Q: How does an antibody grip a mostly helical surface where greasy side chains lie among polar amides and exposed backbone? It has to cover the former without stranding the latter. The target is an Arm repeat superfamily protein from flowering plants (Mesangiospermae).

Target sequence: MIMVQPDSIPLNQVLPVFLKVLPLKEDHEESLAVYGCICNLVLSSNPQILSLVPELVNLVAQVVVSPAETPEVKALVGRLFSHLISLYGHQMQPILSNLSPAHANALAVFAPKS

Starting antibody Fv: VH: QVQLVQSGAEVKKPGSSVKVSCKASGGTVSNYDISWVRQAPGQGLEWMGWIMPKFRIKNYAQKFQGRVIITADESSNTAYMELNSLKSEDTAVYYCAKSAYYGPDDDDEVDEDDEEIWGQGTMVTVSS VL: DIVLTQTPLSLPVSLGDQASISCRSSQSVKDFFGNSLLHWYLQKPGQSPKLLIYKASNRASGVPDRFSGSGSGTDFTLKISRVEAEDLGVYFCSQDEGGKGYTFGAGTKLELK

Predicted starting complex, target first:
């Protein structure tokens, strides 16, 4: 079954609320599609999603440490994290320095290789 | 108890390079945000650059961009600062320092071993 | 770039005096959490700088409560309620503007009259 959902909802009003309810607690089967959508918004340089980088990093950390998420989902959000580091470089420092040690260790494996 | 122990004093000629080491003990250098700061005789403090080895990110002060290289080596538990094309005005004491972890707000508990620590300093004299 | 201006540059005191040192930044030093990333250091002769106050008002471990920091945004003050001999030296303010690096004030020398 192929589903196409062109969405005209105002993203600047929905994205902050949507990010706060992630990670999915019950419907993990849909995680790949949800995080794929978020990755596409970041890759297209969507201005609404980029203003939420601290929330994105927190979300990625929660997904990566979650035992409920598949390795495929974790790899996808790990690539998102790697991309954010590549985009923002040293500007990520305040966000990264405030991560808990557990979250920092979990995300470090996805830092871009030189 | 974390300590940062720096390499010994050096005397250099103009145009050469210096590489100062900063070895961590009681902790792991790749877990720290390491800054390099220098102080010319009788002068104030001047920040040179910073490295966050865990995430492989770094930044240099604009004044030193192109002349300074800051690295960290996990296997030796040592951070390094290399300054190239030395001039007499580069004569200074060079410090490494690790930042403490304070969390995202003022209420976060700080591990008593996670304090800001400075190395003892390394005098670099550029004669000419 | 942020410029930190300390006043005074030299502060002669008698032991037991109250001392007050000002640090003004050319721009706000707040991070995205709302914390003022303005710190105070003491450097005694022949020693490395030592952190006294972080995030404008928080005393570092082992720092006596006679030291207090205040201010937000661009105007900051370090106070010493009763100066002791061990408090003599050069005081620096610094800012940590989130990954851009640190900037230091020129220093204030606290010395006996």
């Amino acid at each position: 079954m192929i589903m196409v959902q062109p969405d005209s909802i105002p993203l600047n009003q929905v994205l902050p609320v949507f990010l706060k309810v992630l990670p999915l607690k019950e419907d993990h089967e849909e995680s790949l599609a949800v995080y794929g959508c978020i990755c596409n918004l970041v890759l297209s340089s969507n201005p609404q999603i980029l203003s939420l980088v601290p929330e994105l990093v927190n979300l990625v950390a929660q997904v990566v440490v979650s035992p409920a998420e598949t390795p495929e989902v974790k790899a996808l959000v790990g690539r998102l994290f790697s991309h954010l580091i590549s985009l923002y470089g040293h500007q990520m420092q305040p966000i990264l320095s405030n991560l808990s040690p557990a979250h920092a260790n979990a995300l470090a494996v996805f830092a871009p290789k030189s | 108890q974390v300590q940062l122990v720096q390499s010994g004093a050096e005397v250099k000629k103009p145009g050469s390079s210096v590489k100062v080491s900063c070895k961590a003990s009681g902790g792991t250098v790749s877990n720290y945000d390491i800054s390099w700061v220098r102080q010319a005789p009788g002068q104030g403090l001047e920040w040179m650059g910073w490295i966050m080895p865990k995430f492989r990110i770094k930044n240099y002060a604009q004044k030193f961009q192109g002349r300074v290289i800051i690295t960290a080596d996990e296997s030796s538990n040592t951070a390094y600062m290399e300054l190239n094309s030395l001039k007499s005005e580069d004569t200074a004491v060079y410090y490494c320092a690790k930042s403490a972890y304070y969390g995202p707000d003022d209420d976060d508990e700080v591990d008593e071993d996670d304090e800001e620590i400075w190395g003892q300093g390394t005098m670099v004299t550029v004669s000419s | 770039d942020i410029v930190l201006t300390q006043t005074p540059l030299s502060l002669p005191v008698s032991l037991g005096d109250q001392a007050s040192i000002s640090c003004r930044s050319s721009q706000s030093v707040k991070d995205f959490f709302g914390n003022s990333l303005l710190h105070w250091y003491l450097q005694k002769p022949g020693q490395s700088p030592k952190l006294l106050i972080y995030k404008a008002s928080n005393r570092a471990s082992g720092v006596p409560d006679r030291f207090s920091g205040s201010g937000s945004g661009t105007d900051f003050t370090l106070k010493i309620s009763r100066v002791e001999a061990e408090d003599l030296g050069v005081y620096f303010c610094s800012q940590d503007e989130g990954g851009k690096g640190y900037t230091f004030g020129a220093g204030t020398k606290l010395e006996l009259k």

A: All structures and binding outcomes here are computed predictions, not measurements. HC and LC mark the binder's heavy and light chains, each numbered sequentially rather than by an antibody scheme. Every variant is compared with the baseline, the best design so far.

Q: What comes of HC K54T and F55Q, in CDR-H2?

A: Predicted affinity falls steeply. In the baseline, HC Phe55 nestles among target Phe81, Leu96, Ala104, Leu107 and Ala108, while HC Lys54 lies against those alanines and hydrogen-bonds to target Asn105. The variant cannot be placed reliably. Glutamine probably suits this greasy patch poorly, though either replacement could be responsible.

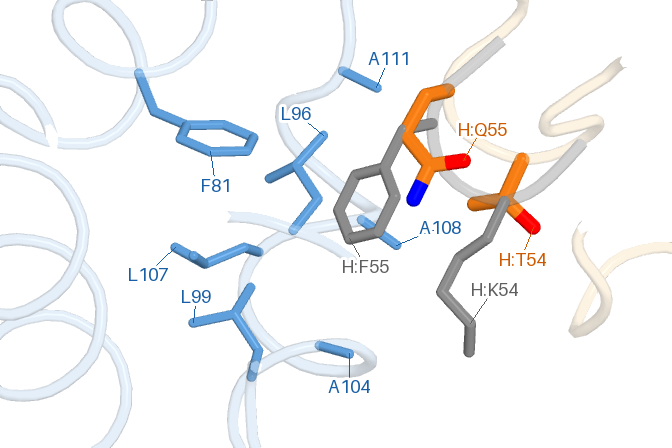
HC F55Q and K54T, overlaid on the earlier pose near target Phe81, Leu96 and Ala108, with old side chains gray, new ones orange and target residues blue. Here and below, any dashes link polar atoms that lie close in one sampled model; the description keeps to bonds found in a majority of the models.

Q: And HC M52W in CDR-H2 with Y101N in CDR-H3?

A: Predicted affinity holds level, so the baseline stays. HC Trp52 keeps methionine's contacts with target Leu96 and Ser97 and adds Gln93. HC Asn101 gives up tyrosine's packing against target Asn98 and Leu99, merely grazing Ser97. Gains and losses may cancel.

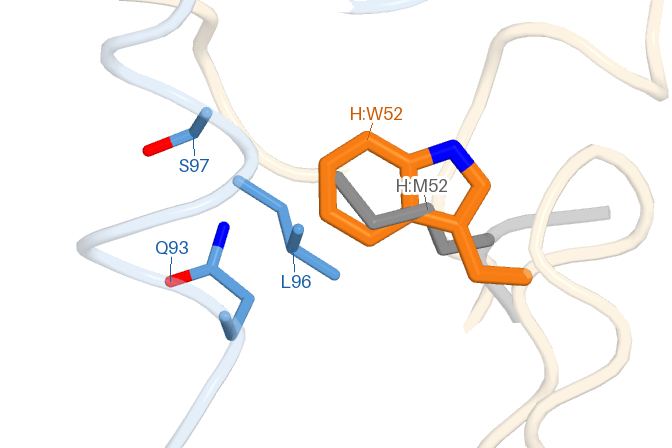
HC M52W beside target Gln93, Leu96 and Ser97.

Q: What about HC W50Y in CDR-H2 with LC D96A in CDR-L3?

A: There is a large fall in predicted affinity. HC Trp50 spans target His90 and Gln93, whereas the smaller tyrosine covers only Gln93. LC residue 96 brushes target Gln93 either way. Lost ring surface is a plausible cause, but the removed charge may matter too.

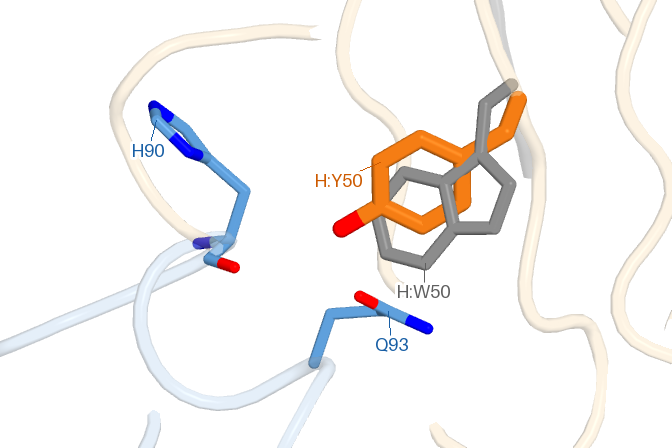
HC W50Y with target His90 and Gln93.

Q: How do HC R56N and I57F fare in CDR-H2?

A: Predicted affinity falls sharply. HC Asn56 loses arginine's hydrogen bond to the target's Ala111 backbone and its packing against Lys113, presumably for lack of reach. HC Phe57 meets target Ile85, but the binder shifts, and HC Trp50 trades target Gln93 for Gly89.

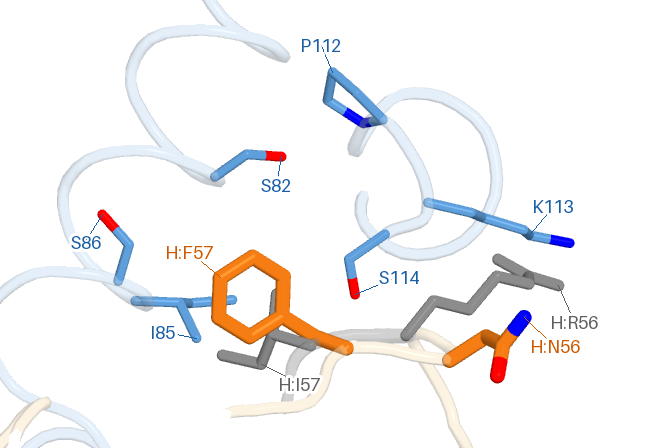
HC I57F and R56N near target Ile85, Lys113 and Ser114, with the old binder overlaid on the new pose.

Q: And HC K54P with I57S?

A: Predicted affinity falls far, and no dependable pose emerges. Proline cannot supply lysine's hydrogen bond to target Asn105 and may distort the loop. Serine offers less nonpolar surface where HC Ile57 skims target Ile85 and Leu96.

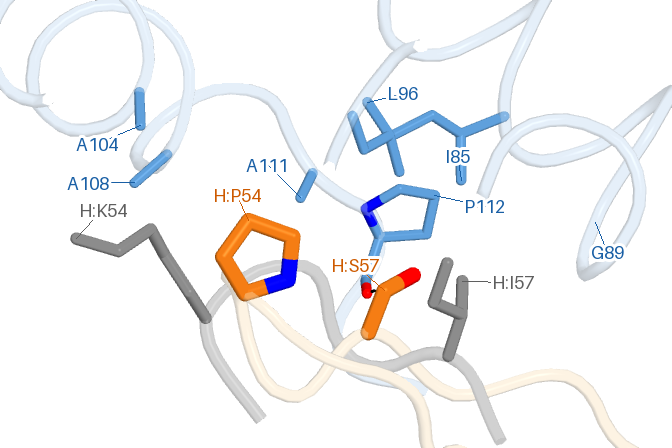
HC K54P and I57S near target Ile85, Leu96, Ala104 and Ala108.

Q: What follows from HC S30R in CDR-H1 with I57L?

A: Predicted affinity rises, and both replacements enter the baseline. HC Leu57 settles against target Ile85 and Gly89, which isoleucine only skims, so moving the side chain's branch may improve the fit. HC Arg30 just reaches target Ala108, and HC Asp33 gains a hydrogen bond to target Gln93. Neither replacement can take sole credit.

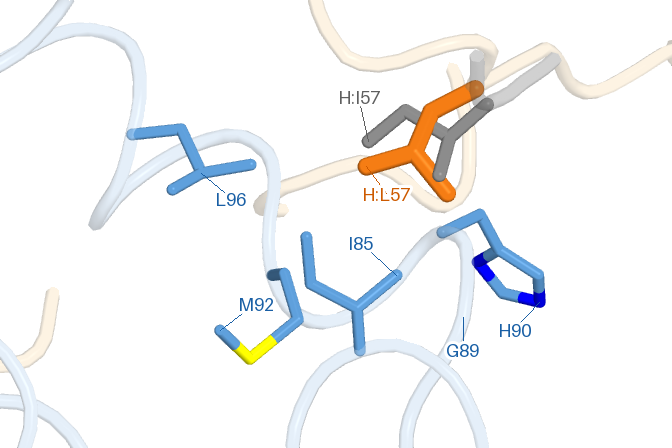
HC I57L beside target Ile85, Gly89 and His90.

Q: What about HC M52W, now with LC G99Y in CDR-L3?

A: This pair brings a steep fall in predicted affinity, with no trustworthy pose. The baseline's LC Gly99 hydrogen-bonds through its backbone to target Gln93, an approach that a bulky ring could obstruct. Since HC Trp52 is tolerated earlier, suspicion leans toward the tyrosine, although the background differs.

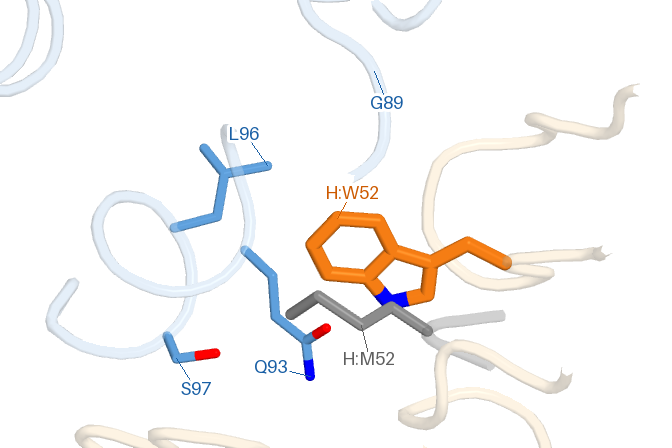
HC M52W among target Gly89, Gln93, Leu96 and Ser97.

Q: And HC Y101F with LC K100R, in the two CDR3 loops?

A: Predicted affinity falls heavily. In this baseline, HC Tyr101 rests against target Asn98, Leu99 and Pro101 and hydrogen-bonds to the Leu99 backbone. Phenylalanine contacts only target Ser97, while LC Arg100 packs more closely against target His90. The hydroxyl may position the ring, but the earlier variant carrying HC Asn101 holds level without it, so that explanation is incomplete.

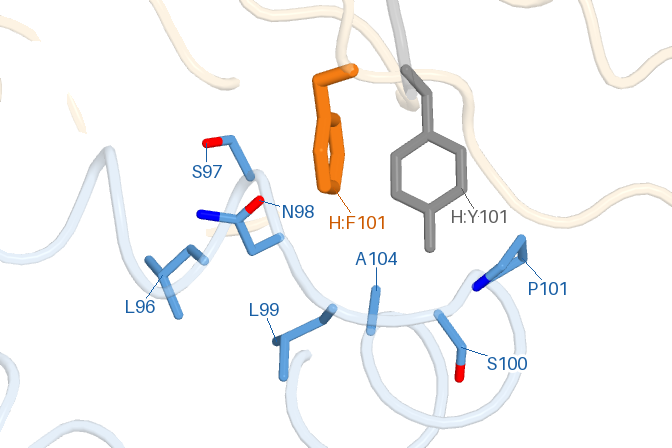
HC Y101F near target Ser97, Asn98, Leu99 and Pro101.

Q: What do LC F32Y in CDR-L1 and G101S in CDR-L3 do?

A: Predicted affinity is essentially unchanged, and neither is kept. LC Tyr32 retains target Leu50 but loses Pro54, Pro94 and Ile95, suggesting that this packing is dispensable. LC residue 101 has no lasting target contact in either form.

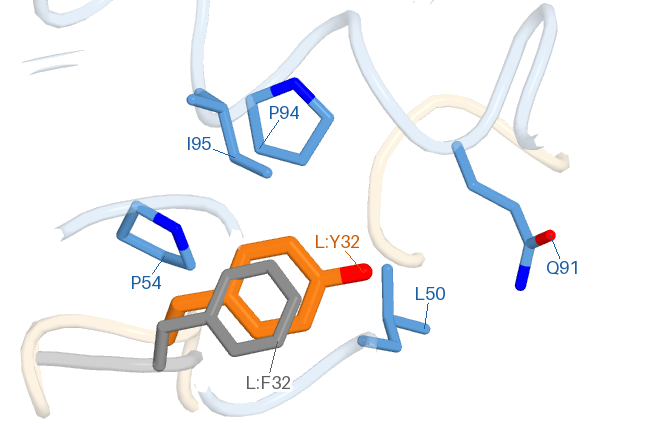
LC F32Y with target Leu50, Pro54, Pro94 and Ile95.

Q: How about HC D33K and LC D31L, in the CDR1 loops?

A: Predicted affinity rises, making this the baseline. HC Lys33 hydrogen-bonds to target Gln93, as aspartate does, and its longer chain also packs against that residue. LC residue 31 makes no steady contact before or after. The added packing may help, as may shedding negative charge, but the effects are not separated.

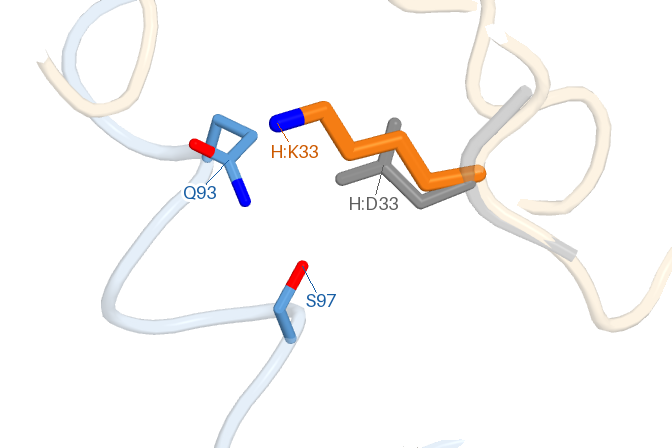
HC D33K beside target Gln93 and Ser97.

Q: And HC K33R with L57E?

A: Predicted affinity falls sharply, leaving the pose uncertain. Glutamate puts a charge where HC Leu57 lies against target Gly89, and stripping water from it is probably costly. Arginine may also fit target Gln93 less well than lysine does.

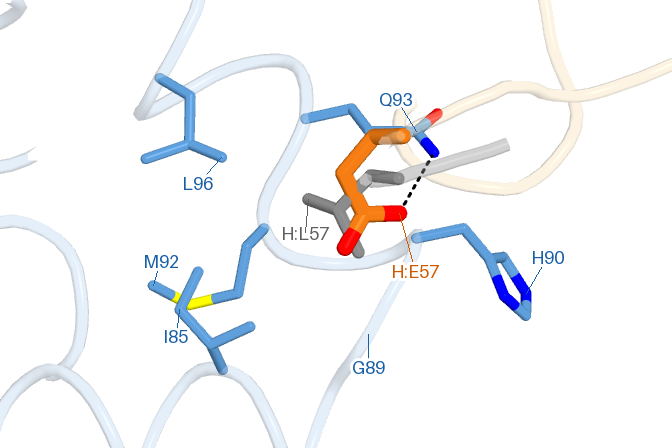
HC L57E near target Ile85, Gly89 and Leu96.

Q: What happens with HC W50T and LC G99H?

A: Predicted affinity falls a long way. HC Thr50 hardly reaches target Gln93 and leaves His90. LC His99 contacts target His90 and Gln91 but lacks glycine's backbone hydrogen bond to Gln93. HC Lys33 loses its packing there too, suggesting that the grip around target Gln93 loosens as a whole.

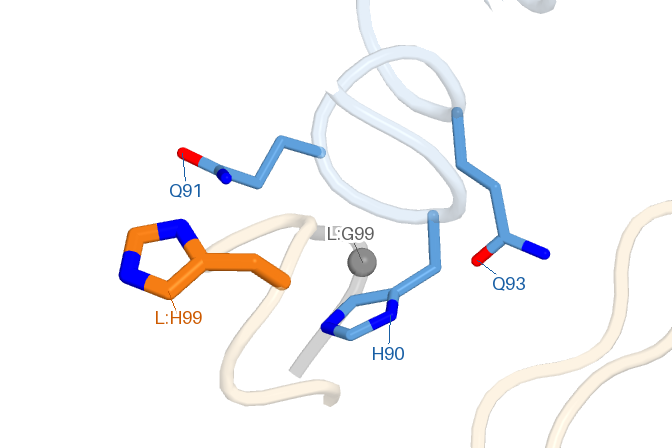
LC G99H with target His90, Gln91 and Gln93.

Q: And HC K33E with K54P?

A: The fall in predicted affinity is large, and the binder has no reliable placement. Both lysines offer packing and hydrogen bonding, HC Lys33 at target Gln93 and HC Lys54 around target Asn105, so either loss could contribute.

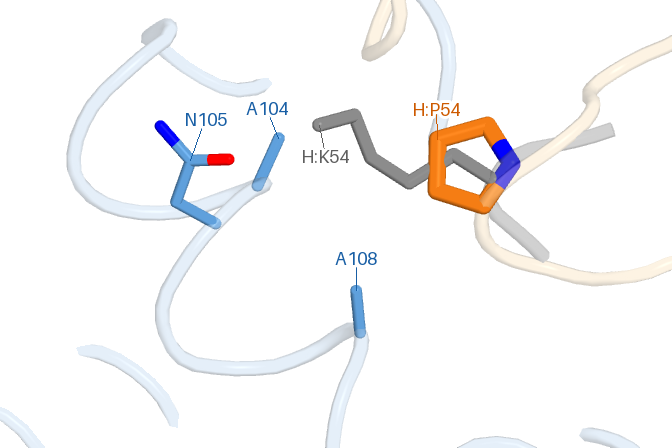
HC K54P beside target Ala104, Asn105 and Ala108.

Q: What if HC K54P comes with E116D in CDR-H3?

A: Predicted affinity again falls steeply, without a credible pose. HC Glu116 has no steady target contact, and aspartate keeps its charge. Proline, shared by three variants that fare badly, is the likelier cause.

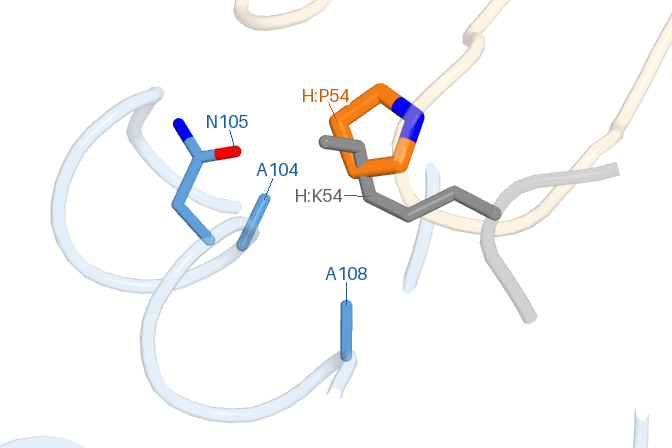
HC K54P with target Ala104, Asn105 and Ala108.

Q: How do HC M52S and L57N fare?

A: Predicted affinity falls greatly, and the new contacts cannot be assigned. In the baseline, HC Met52 covers target Gln93 and Leu96, and HC Leu57 covers target Gly89. Small or polar side chains probably cannot replace that packing.

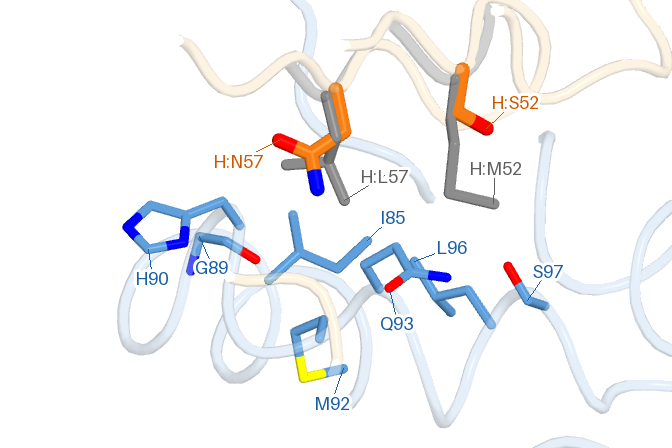
HC L57N and M52S, overlaid on the earlier pose near target Gly89, Gln93 and Leu96.

Q: And HC N59H in CDR-H2 with LC F33L in CDR-L1?

A: Predicted affinity stays about the same, and the baseline stands. HC His59 contacts target His90 just as asparagine does. LC Leu33 loses phenylalanine's packing against target Ile95 and brushes Asn98, while LC Phe32 moves from target Leu50 to Asn98. This region seems accommodating.

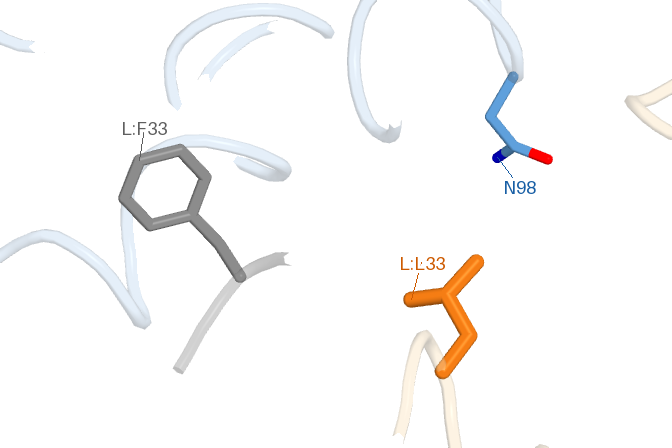
LC F33L near target Asn98, with the old binder overlaid on the new pose.

Q: Which design is best overall?

A: It carries HC S30R, D33K and I57L with LC D31L. Its predicted affinity is far above the starting design's, and its interface is modelled with confidence.

Final sequence: VH: QVQLVQSGAEVKKPGSSVKVSCKASGGTVRNYKISWVRQAPGQGLEWMGWIMPKFRLKNYAQKFQGRVIITADESSNTAYMELNSLKSEDTAVYYCAKSAYYGPDDDDEVDEDDEEIWGQGTMVTVSS VL: DIVLTQTPLSLPVSLGDQASISCRSSQSVKLFFGNSLLHWYLQKPGQSPKLLIYKASNRASGVPDRFSGSGSGTDFTLKISRVEAEDLGVYFCSQDEGGKGYTFGAGTKLELK

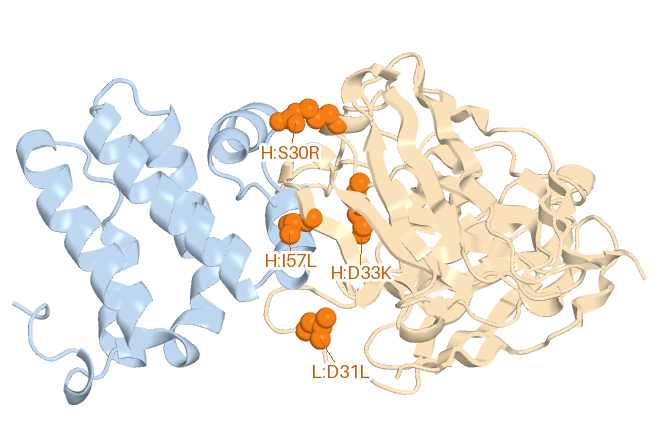
The final complex, with the target pale blue, the binder pale orange and side chains that differ from the start as orange spheres.

Q: So what does this target want from a binder?

A: The predictions favor an interface built on CDR-H2. That means an aromatic HC Phe55 in the hydrophobic patch around target Phe81 and Leu107, a broad HC Trp50 across target His90 and Gln93, a sizeable nonpolar residue at HC 52, and leucine at HC 57. Long hydrogen-bond donors, HC Lys54 and Arg56, reach target Asn105 and the Ala111 backbone.

They also favor holding target Gln93 with HC Lys33 and the backbone of LC Gly99, with HC Tyr101 beside target Leu99. LC 32, LC 33 and HC 59 appear more tolerant. Because the replacements come in pairs, individual preferences remain inferences, but the predictions argue against proline at HC 54, polar residues at HC 55 or 57, smaller side chains at HC 50, and bulk at LC 99.